# Substitutions in a nanobody against a cupredoxin domain-containing protein

The target is a cupredoxin domain-containing protein from Pseudolabrys taiwanensis.

Target sequence: MPLRFYRRVESGVRVMRLRQAILPTIALLGTMLFPAVAPAQQALGIVVQSRQFAPTQLRATADAPFTLKVTNLDANPIEFASAGLRVDRIVSPNTSVTIDVAALPRGRYTFVDVMHGSPQGVLILD

Starting nanobody, numbered sequentially along the chain: QVQLVETGGGLVQAGGSLRLSCAASGSVSSIYRAGWFRQAPGKEREFVATIRWSGDSTYYADSVKGRFTISRDNGKNMVYLQMHSLKPEDTAIYYCAARGELTDGNPYGPYYWGQGTQVTVSS

Here is the predicted structure of the unmutated complex.
């Protein structure tokens, strides 16, 4: 249905007479249809157990988005938060959340379980 | 700074109901999240329920889910905990708590705490 809106019929016929020069372009379009495989987005994991983060320090590439999987193995909920990462998520007991983190500059970004206040960690972007 | 005052605690028979109230005063516009915690004798303080100050998101501990309801009165700076189907194990001091949004200058954002109100559930 939407393809009929640009009315190729009248222009396409005349462009088809010029398309003999386009046949090499179709071969080039075959090349364009195989762009380089996009690099996988970084995926990081943090586990909370016995009110401790594991690991307490993580590294990732700056200026690129990434995902962060936070797994809570404790019997009580936690609140995983970081002002710098712009994250504030409650993680239920014995479950995980996956958080999409936007691209951020090079730096050190602290995170904490705000409900308990004691487990703290750092994400280093470089 | 935020001050929190709890009311509505008391003695109730098992299966009964209570409604706790928490009045917030001071820098109330800075509150991001409020909630209820409880502490039974000889135990650590434990989470009960939380609500975004906007009032659109709630979360409950598994032990109270379906029995307790947290709510907020828009415009009165009040947070409520409606408790139903109370059990003797719900016996504790209940604390209202609130915190502001985390910032680079305050990345650990401490909770402000009320003085607590006693809830006792007799069997």
């Amino acid at each position: 249905m939407p393809l009929r809106f640009y009315r190729r019929v009248e222009s396409g016929v005349r462009v088809m007479r010029l398309r003999q020069a386009i046949l090499p372009t179709i071969a080039l379009l075959g090349t364009m249809l195989f762009p380089a495989v996009a690099p996988a987005q970084q995926a990081l994991g943090i586990v909370v157990q016995s009110r401790q983060f594991a690991p307490t320090q993580l590294r990732a590439t700056a200026d690129a988005p990434f995902t962060l999987k936070v797994t809570n193995l404790d019997a009580n909920p936690i609140e995983f938060a970081s002002a710098g990462l712009r994250v504030d998520r409650i993680v239920s007991p014995n479950t995980s959340v996956t958080i999409d983190v936007a691209a951020l500059p090079r730096g050190r970004y602290t995170f904490v379980d705000v409900m308990h206040g004691s487990p703290q960690g750092v994400l280093i972007l470089d | 700074q935020v001050q929190l005052v709890e009311t509505g605690g008391g003695l109730v028979q098992a299966g009964g109901s209570l409604r706790l109230s928490c009045a917030a005063s001071g820098s109330v516009s800075s509150i991001y999240r409020a909630g209820w915690f409880r502490q039974a004798p000889g135990k650590e303080r434990e989470f009960v329920a939380t609500i975004r100050w906007s009032g659109d998101s709630t979360y409950y501990a598994d032990s109270v889910k379906g029995r307790f309801t947290i709510s907020r009165d828009n415009g009165k700076n009040m947070v409520y905990l409606q408790m139903h189907s109370l059990k003797p194990e719900d016996t504790a001091i209940y604390y209202c708590a609130a915190r502001g949004e985390l910032t680079d200058g305050n990345p650990y954002g401490p909770y402000y705490w009320g003085q607590g109100t006693q809830v006792t559930v007799s069997s």

Every structure here is computed, and every statement about binding is inferred from those structures, not measured.

## Across the three CDR loops

Round 1. With the starting nanobody as the template, is R33H in CDR1 tolerated?

Prediction: No, affinity is lost. Arg33 forms a salt bridge with the target's Glu79, and with histidine no reliable pose emerges. Shorter and mostly uncharged, histidine probably cannot replace that pairing.

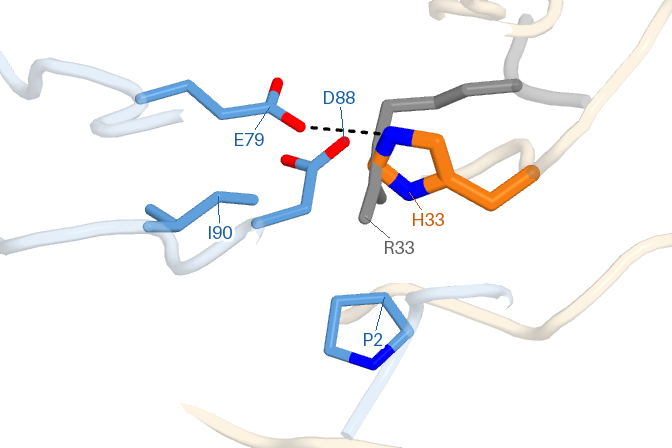
R33H near the target's Glu79, Asp88 and Ile90, with the old side chain gray, the new one orange and target residues blue. Dashes in these pictures mark polar contacts in a single prediction; a bond that most other predictions lack is treated as absent in the text.

Round 2. Imagine a nanobody that differs from the template only by L102M, in CDR3. How does its affinity compare?

Prediction: It is lower. Leu102 rests on the target's Ala81 and Ala83, whereas the methionine variant cannot be placed with confidence. Both side chains are hydrophobic, so this patch may prefer leucine's compact, branched shape.

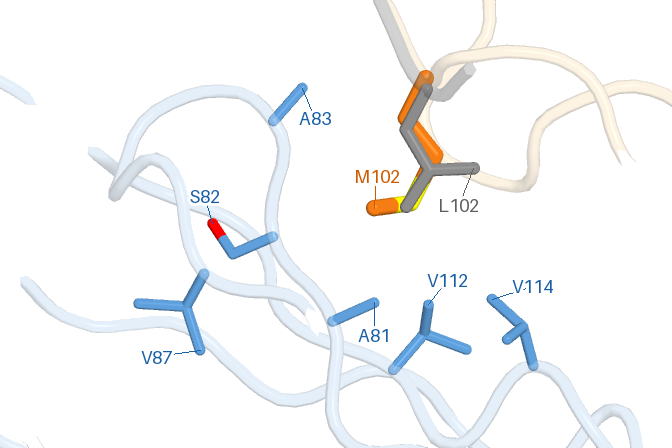
L102M near the target's Ala81, Ala83 and Val114.

Round 3. Does the nanobody attach better after Y59W, in CDR2?

Prediction: No, about as before. Tyr59 lies against the target's Pro77, Ile90 and Ser92 and hydrogen-bonds to that serine. Tryptophan makes no lasting contact, and the pose shifts. The framework's Glu44 loses its salt bridge to target Arg51, and Phe47 leaves target Pro77 and Met115. New contacts may compensate, including a salt bridge from Arg33 to target Asp88. The template keeps tyrosine.

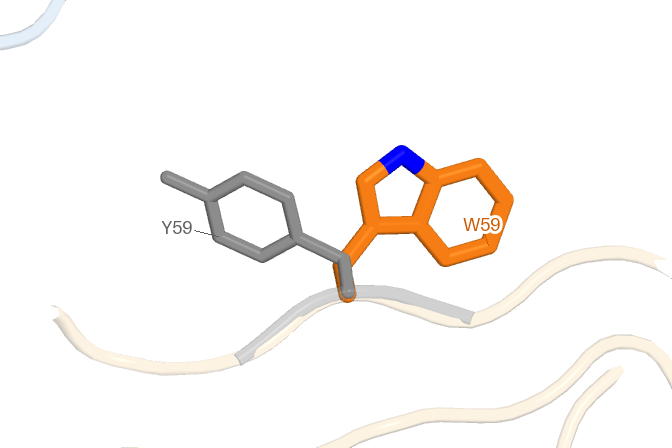
Y59W, with the old binder laid onto the new pose and no target residue close enough to draw.

Round 4. Is T50M, also in CDR2, tolerated?

Prediction: No, affinity drops. Thr50 only grazes the target's Ile90, and with methionine the pose becomes uncertain. There may be too little room for a longer side chain.

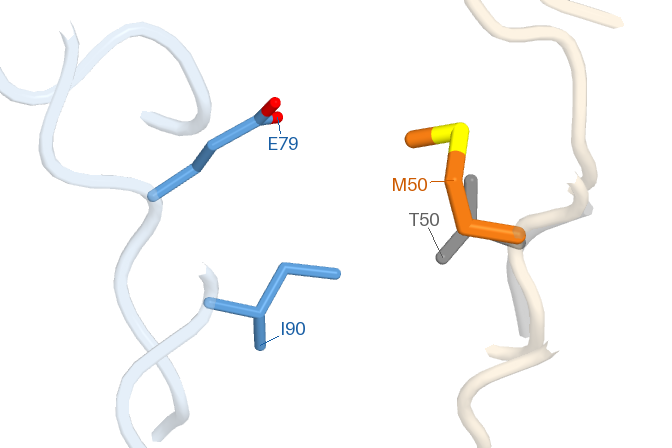
T50M near the target's Glu79 and Ile90.

Round 5. Suppose the only change is Y59A. How does affinity compare?

Prediction: It is lower than the template's, and no dependable pose is found. Alanine has neither the ring that covers the target's Pro77 and Ile90 nor the hydroxyl for its Ser92, which plausibly explains the loss.

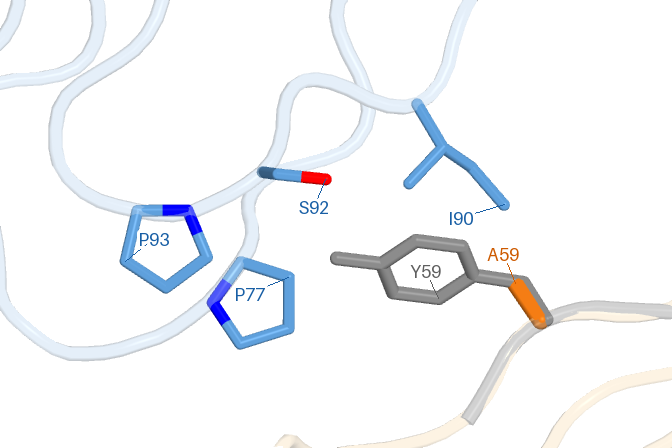
Y59A laid onto the earlier design's pose, near the target's Pro77, Ile90, Ser92 and Pro93.

## CDR3 and position 59

Round 6. Does D104P, in CDR3, make the nanobody attach better?

Prediction: Yes, it attaches better. Asp104 brushes the target's Ala83 and Gly84, and proline brushes only Ala83, so contacts do not explain the gain. Proline restricts the backbone and may steady the loop. D104P joins the template.

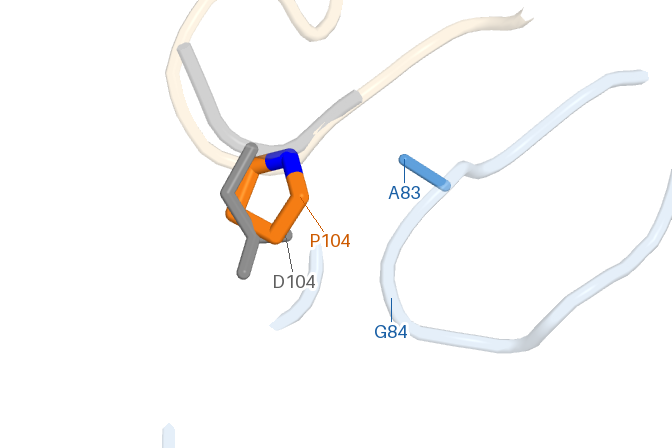
D104P beside the target's Ala83 and Gly84.

Round 7. Does this template tolerate Y59L?

Prediction: No, affinity is lost. Tyrosine's packing on target Pro77 and Ile90 and its hydrogen bond to Ser92 disappear, and leucine finds no stable partner. The pose moves, separating the nanobody's Tyr32 from target Asp88 and breaking the salt bridge between Arg33 and target Glu79. Position 59 seems to help orient the whole binder.

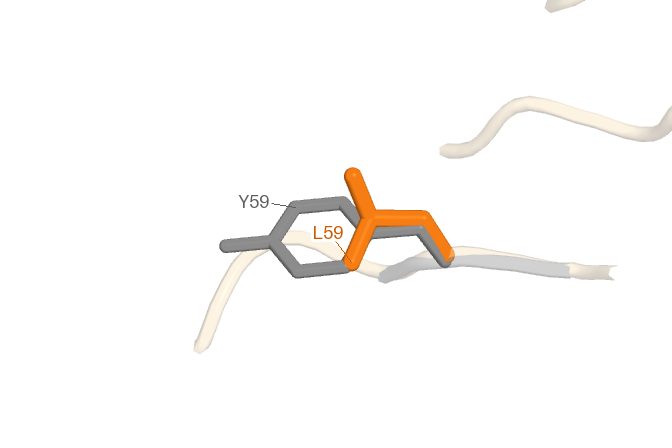
Y59L, with the old binder laid onto the new pose and no target residue close enough to draw.

Round 8. Picture the template with P110K, in CDR3. How does its affinity compare?

Prediction: It is higher. Neither proline nor lysine touches the target consistently, so the contacts offer no explanation. An effect through loop shape or overall charge is possible. P110K is carried forward.

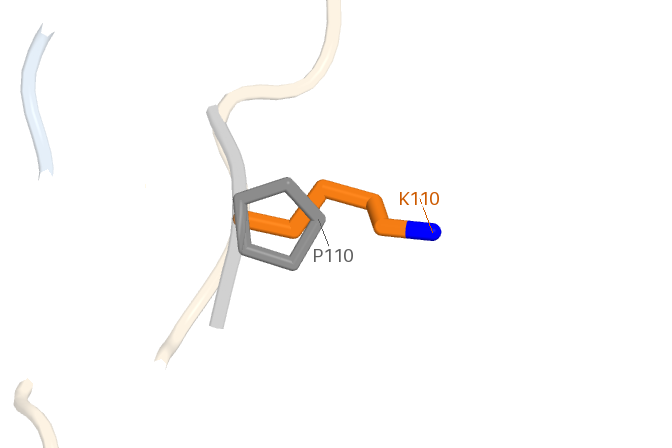
P110K, with no target residue close enough to draw.

Round 9. Does the nanobody attach better after R99E, in CDR3?

Prediction: No, it attaches far less well. Arg99 forms salt bridges with the target's Glu79 and Asp88 and leans on its Val114. With glutamate, no trustworthy pose remains. The likely cause is a negative charge facing acidic residues, turning attraction into repulsion.

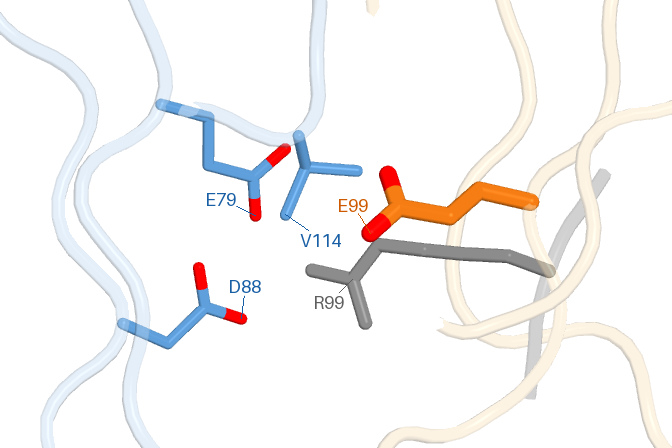
R99E near the target's Glu79, Asp88 and Val114.

Round 10. Is Y111I, in CDR3, tolerated?

Prediction: Yes, with affinity essentially unchanged. Tyr111 hydrogen-bonds to the target's Glu79 and packs against its Met115. Isoleucine keeps only the packing, while the nanobody's Leu102 gains contact with target Val114. The hydrogen bond therefore looks replaceable. The template stays as it is.

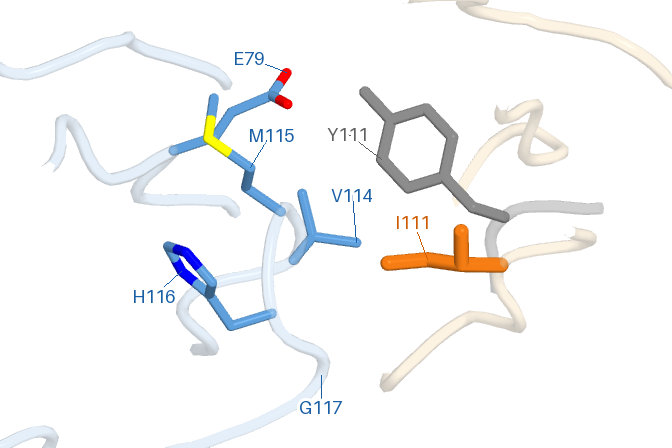
Y111I near the target's Glu79, Val114 and Met115.

Round 11. Imagine Y59L on the template that now holds D104P and P110K. How does affinity compare?

Prediction: It is much lower. Leucine keeps contact with the target's Ile90 but loses Pro77 and the hydrogen bond to Ser92. In the framework, Glu44 gains a hydrogen bond to target Asn76 and Phe47 reaches target Ile90, apparently without making up the difference.

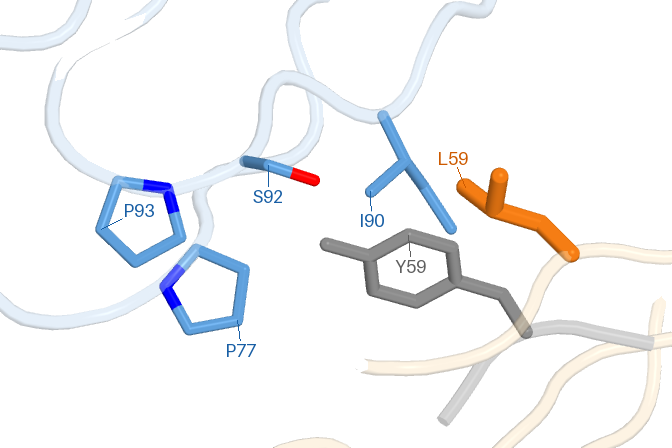
Y59L near the target's Pro77, Ile90 and Ser92.

Round 12. Does Y111W make the nanobody attach better?

Prediction: Yes, it attaches better. Tyrosine's contacts with target Glu79 and Met115 give way to a hydrogen bond with the backbone of target Val114, presumably from the indole NH. The nanobody's Arg33 now also packs against Glu79, and Leu102 against Val114. Since the Leu102 contact also appears with isoleucine, the backbone bond and closer Arg33 fit are likelier explanations. Y111W enters the template.

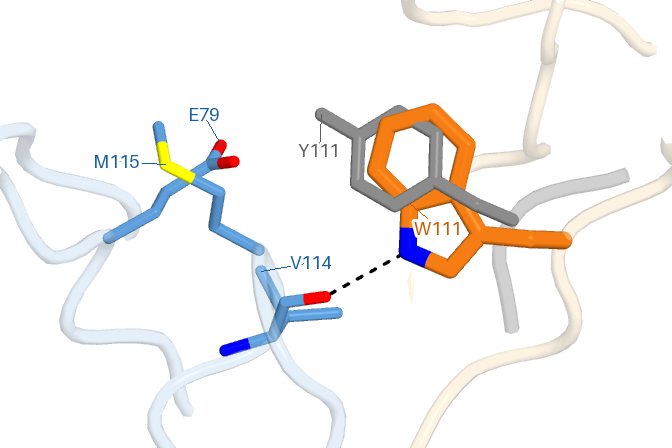
Y111W near the target's Glu79, Val114 and Met115.

## CDR1, CDR2 and the edge of CDR3

Round 13. Is R33Y tolerated?

Prediction: No, affinity falls sharply. Tyrosine packs against the target's Glu79 and Ile90 but cannot form arginine's salt bridge to Glu79. The pose shifts: the nanobody's Tyr59 loses target Pro77 and its bond to Ser92, and Phe37 leaves target Met115, although Asp62 and Pro104 gain contacts. As with histidine, a ring seems a poor substitute for a long, positively charged side chain.

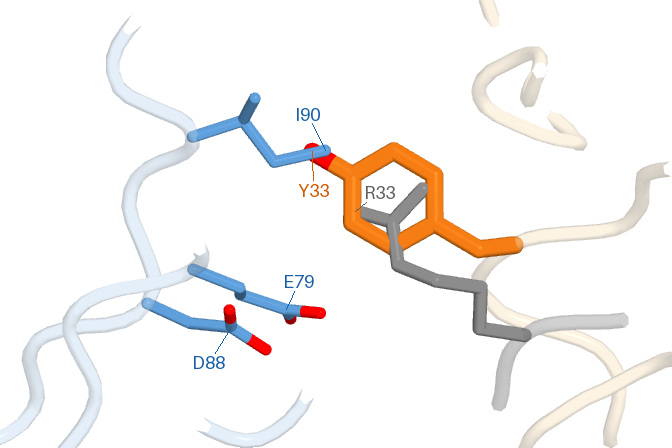
R33Y near the target's Glu79, Asp88 and Ile90.

Round 14. Consider Y59L with Trp111 in place. How does affinity compare?

Prediction: It is far below the template's. Leucine now retains both Pro77 and Ile90 on the target, yet loses the packing and hydrogen bond at Ser92. Hydrophobic contact alone appears insufficient, and tyrosine's reach to the serine probably matters.

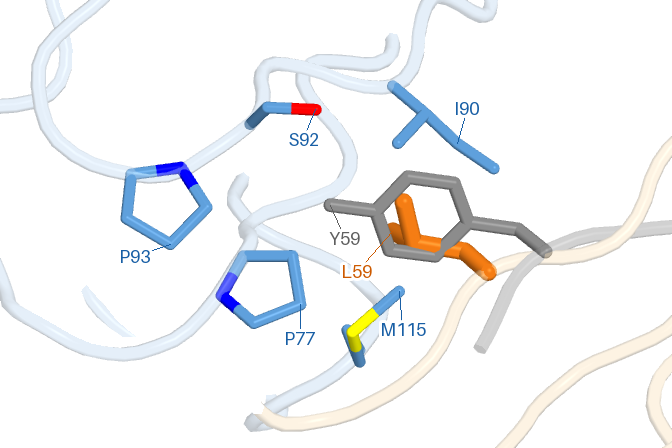
Y59L near the target's Pro77, Ile90, Ser92 and Met115.

Round 15. Does the nanobody attach better after Y32T, in CDR1?

Prediction: No, it attaches much less well. Tyr32 lies against the target's Asp88, while the smaller threonine has no persistent contact. Neighboring Arg33 also loses its packing on target Glu79, suggesting that the ring both covers the target and supports the arginine.

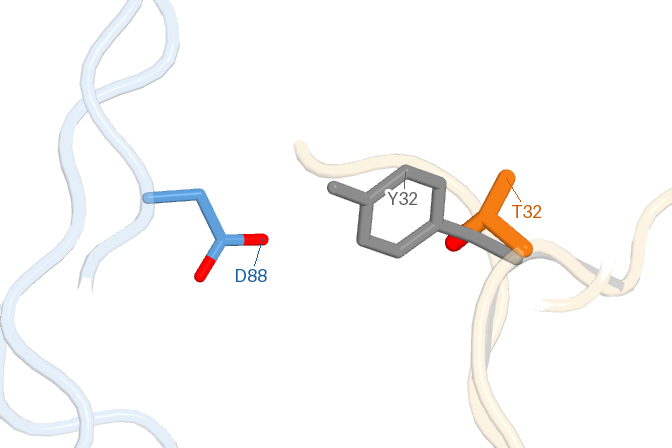
Y32T near the target's Asp88.

Round 16. Is P104E tolerated?

Prediction: Yes, affinity is about the same. Both residues merely skim the target's Ala83. Because glutamate does as well as proline, neither rigidity nor removal of negative charge readily explains the earlier gain over aspartate. The template keeps proline.

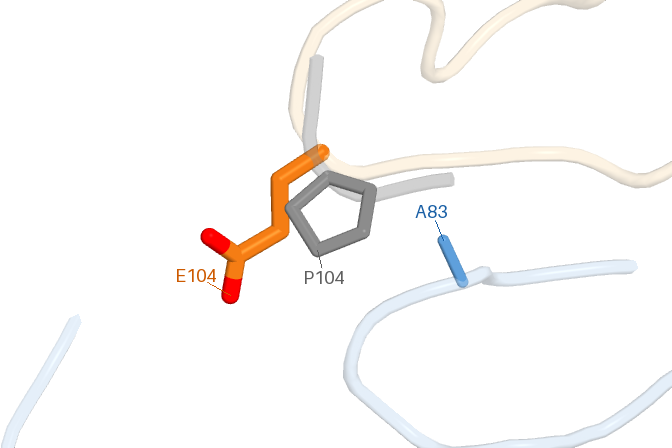
P104E beside the target's Ala83.

Round 17. Imagine changing only T50F. How does affinity compare?

Prediction: It is much lower. Phenylalanine trades threonine's faint touch on target Ile90 for packing on target Met115, and the nanobody's Tyr108 gains target Gly117. However, Phe37 loses Met115 and Arg33 loses its packing on target Glu79. Together with T50M, this suggests that bulk here crowds useful neighbors.

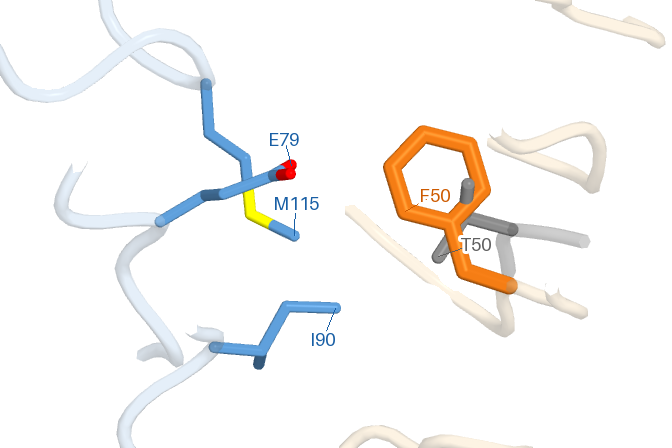
T50F near the target's Glu79, Ile90 and Met115.

## The whole interface

The best design carries D104P, P110K and Y111W. Its modelled interface is confident, and it is predicted to bind far better than the starting nanobody.

Final sequence: QVQLVETGGGLVQAGGSLRLSCAASGSVSSIYRAGWFRQAPGKEREFVATIRWSGDSTYYADSVKGRFTISRDNGKNMVYLQMHSLKPEDTAIYYCAARGELTPGNPYGKWYWGQGTQVTVSS

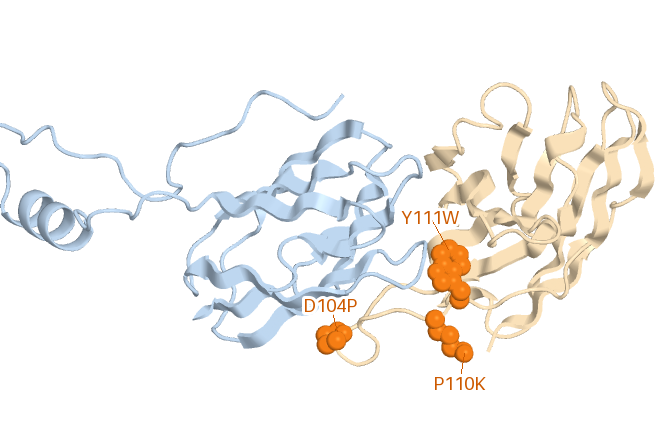
The final complex, with the target pale blue, the binder pale orange and side chains that differ from the start as orange spheres.

What does this target want from a binder? The predictions favor long, positive side chains facing its acidic strand residues: Arg33 for target Glu79, and Arg99 for both Glu79 and Asp88, with the ring of Tyr32 against Asp88. They favor tyrosine at 59, covering target Pro77 and Ile90 while hydrogen-bonding to Ser92. Tryptophan holds level there only in a different pose.

In CDR3, they favor branched Leu102 on target Ala81, Ala83 and Val114, and Trp111 bonded to the Val114 backbone. Lysine at 110 and proline or glutamate at 104 are preferred for reasons the contacts leave open.

Other modelled contacts go untested by substitution: Phe37 and Phe47 on target Met115, Phe47 on target Pro77, Glu44 paired with target Arg51, and Tyr108 on target Thr110, Val112 and Gln120.

The predictions argue against negative charge at binder position 99, histidine or tyrosine at 33, threonine at 32, alanine or leucine at 59, methionine at 102, and bulky replacements for the small Thr50.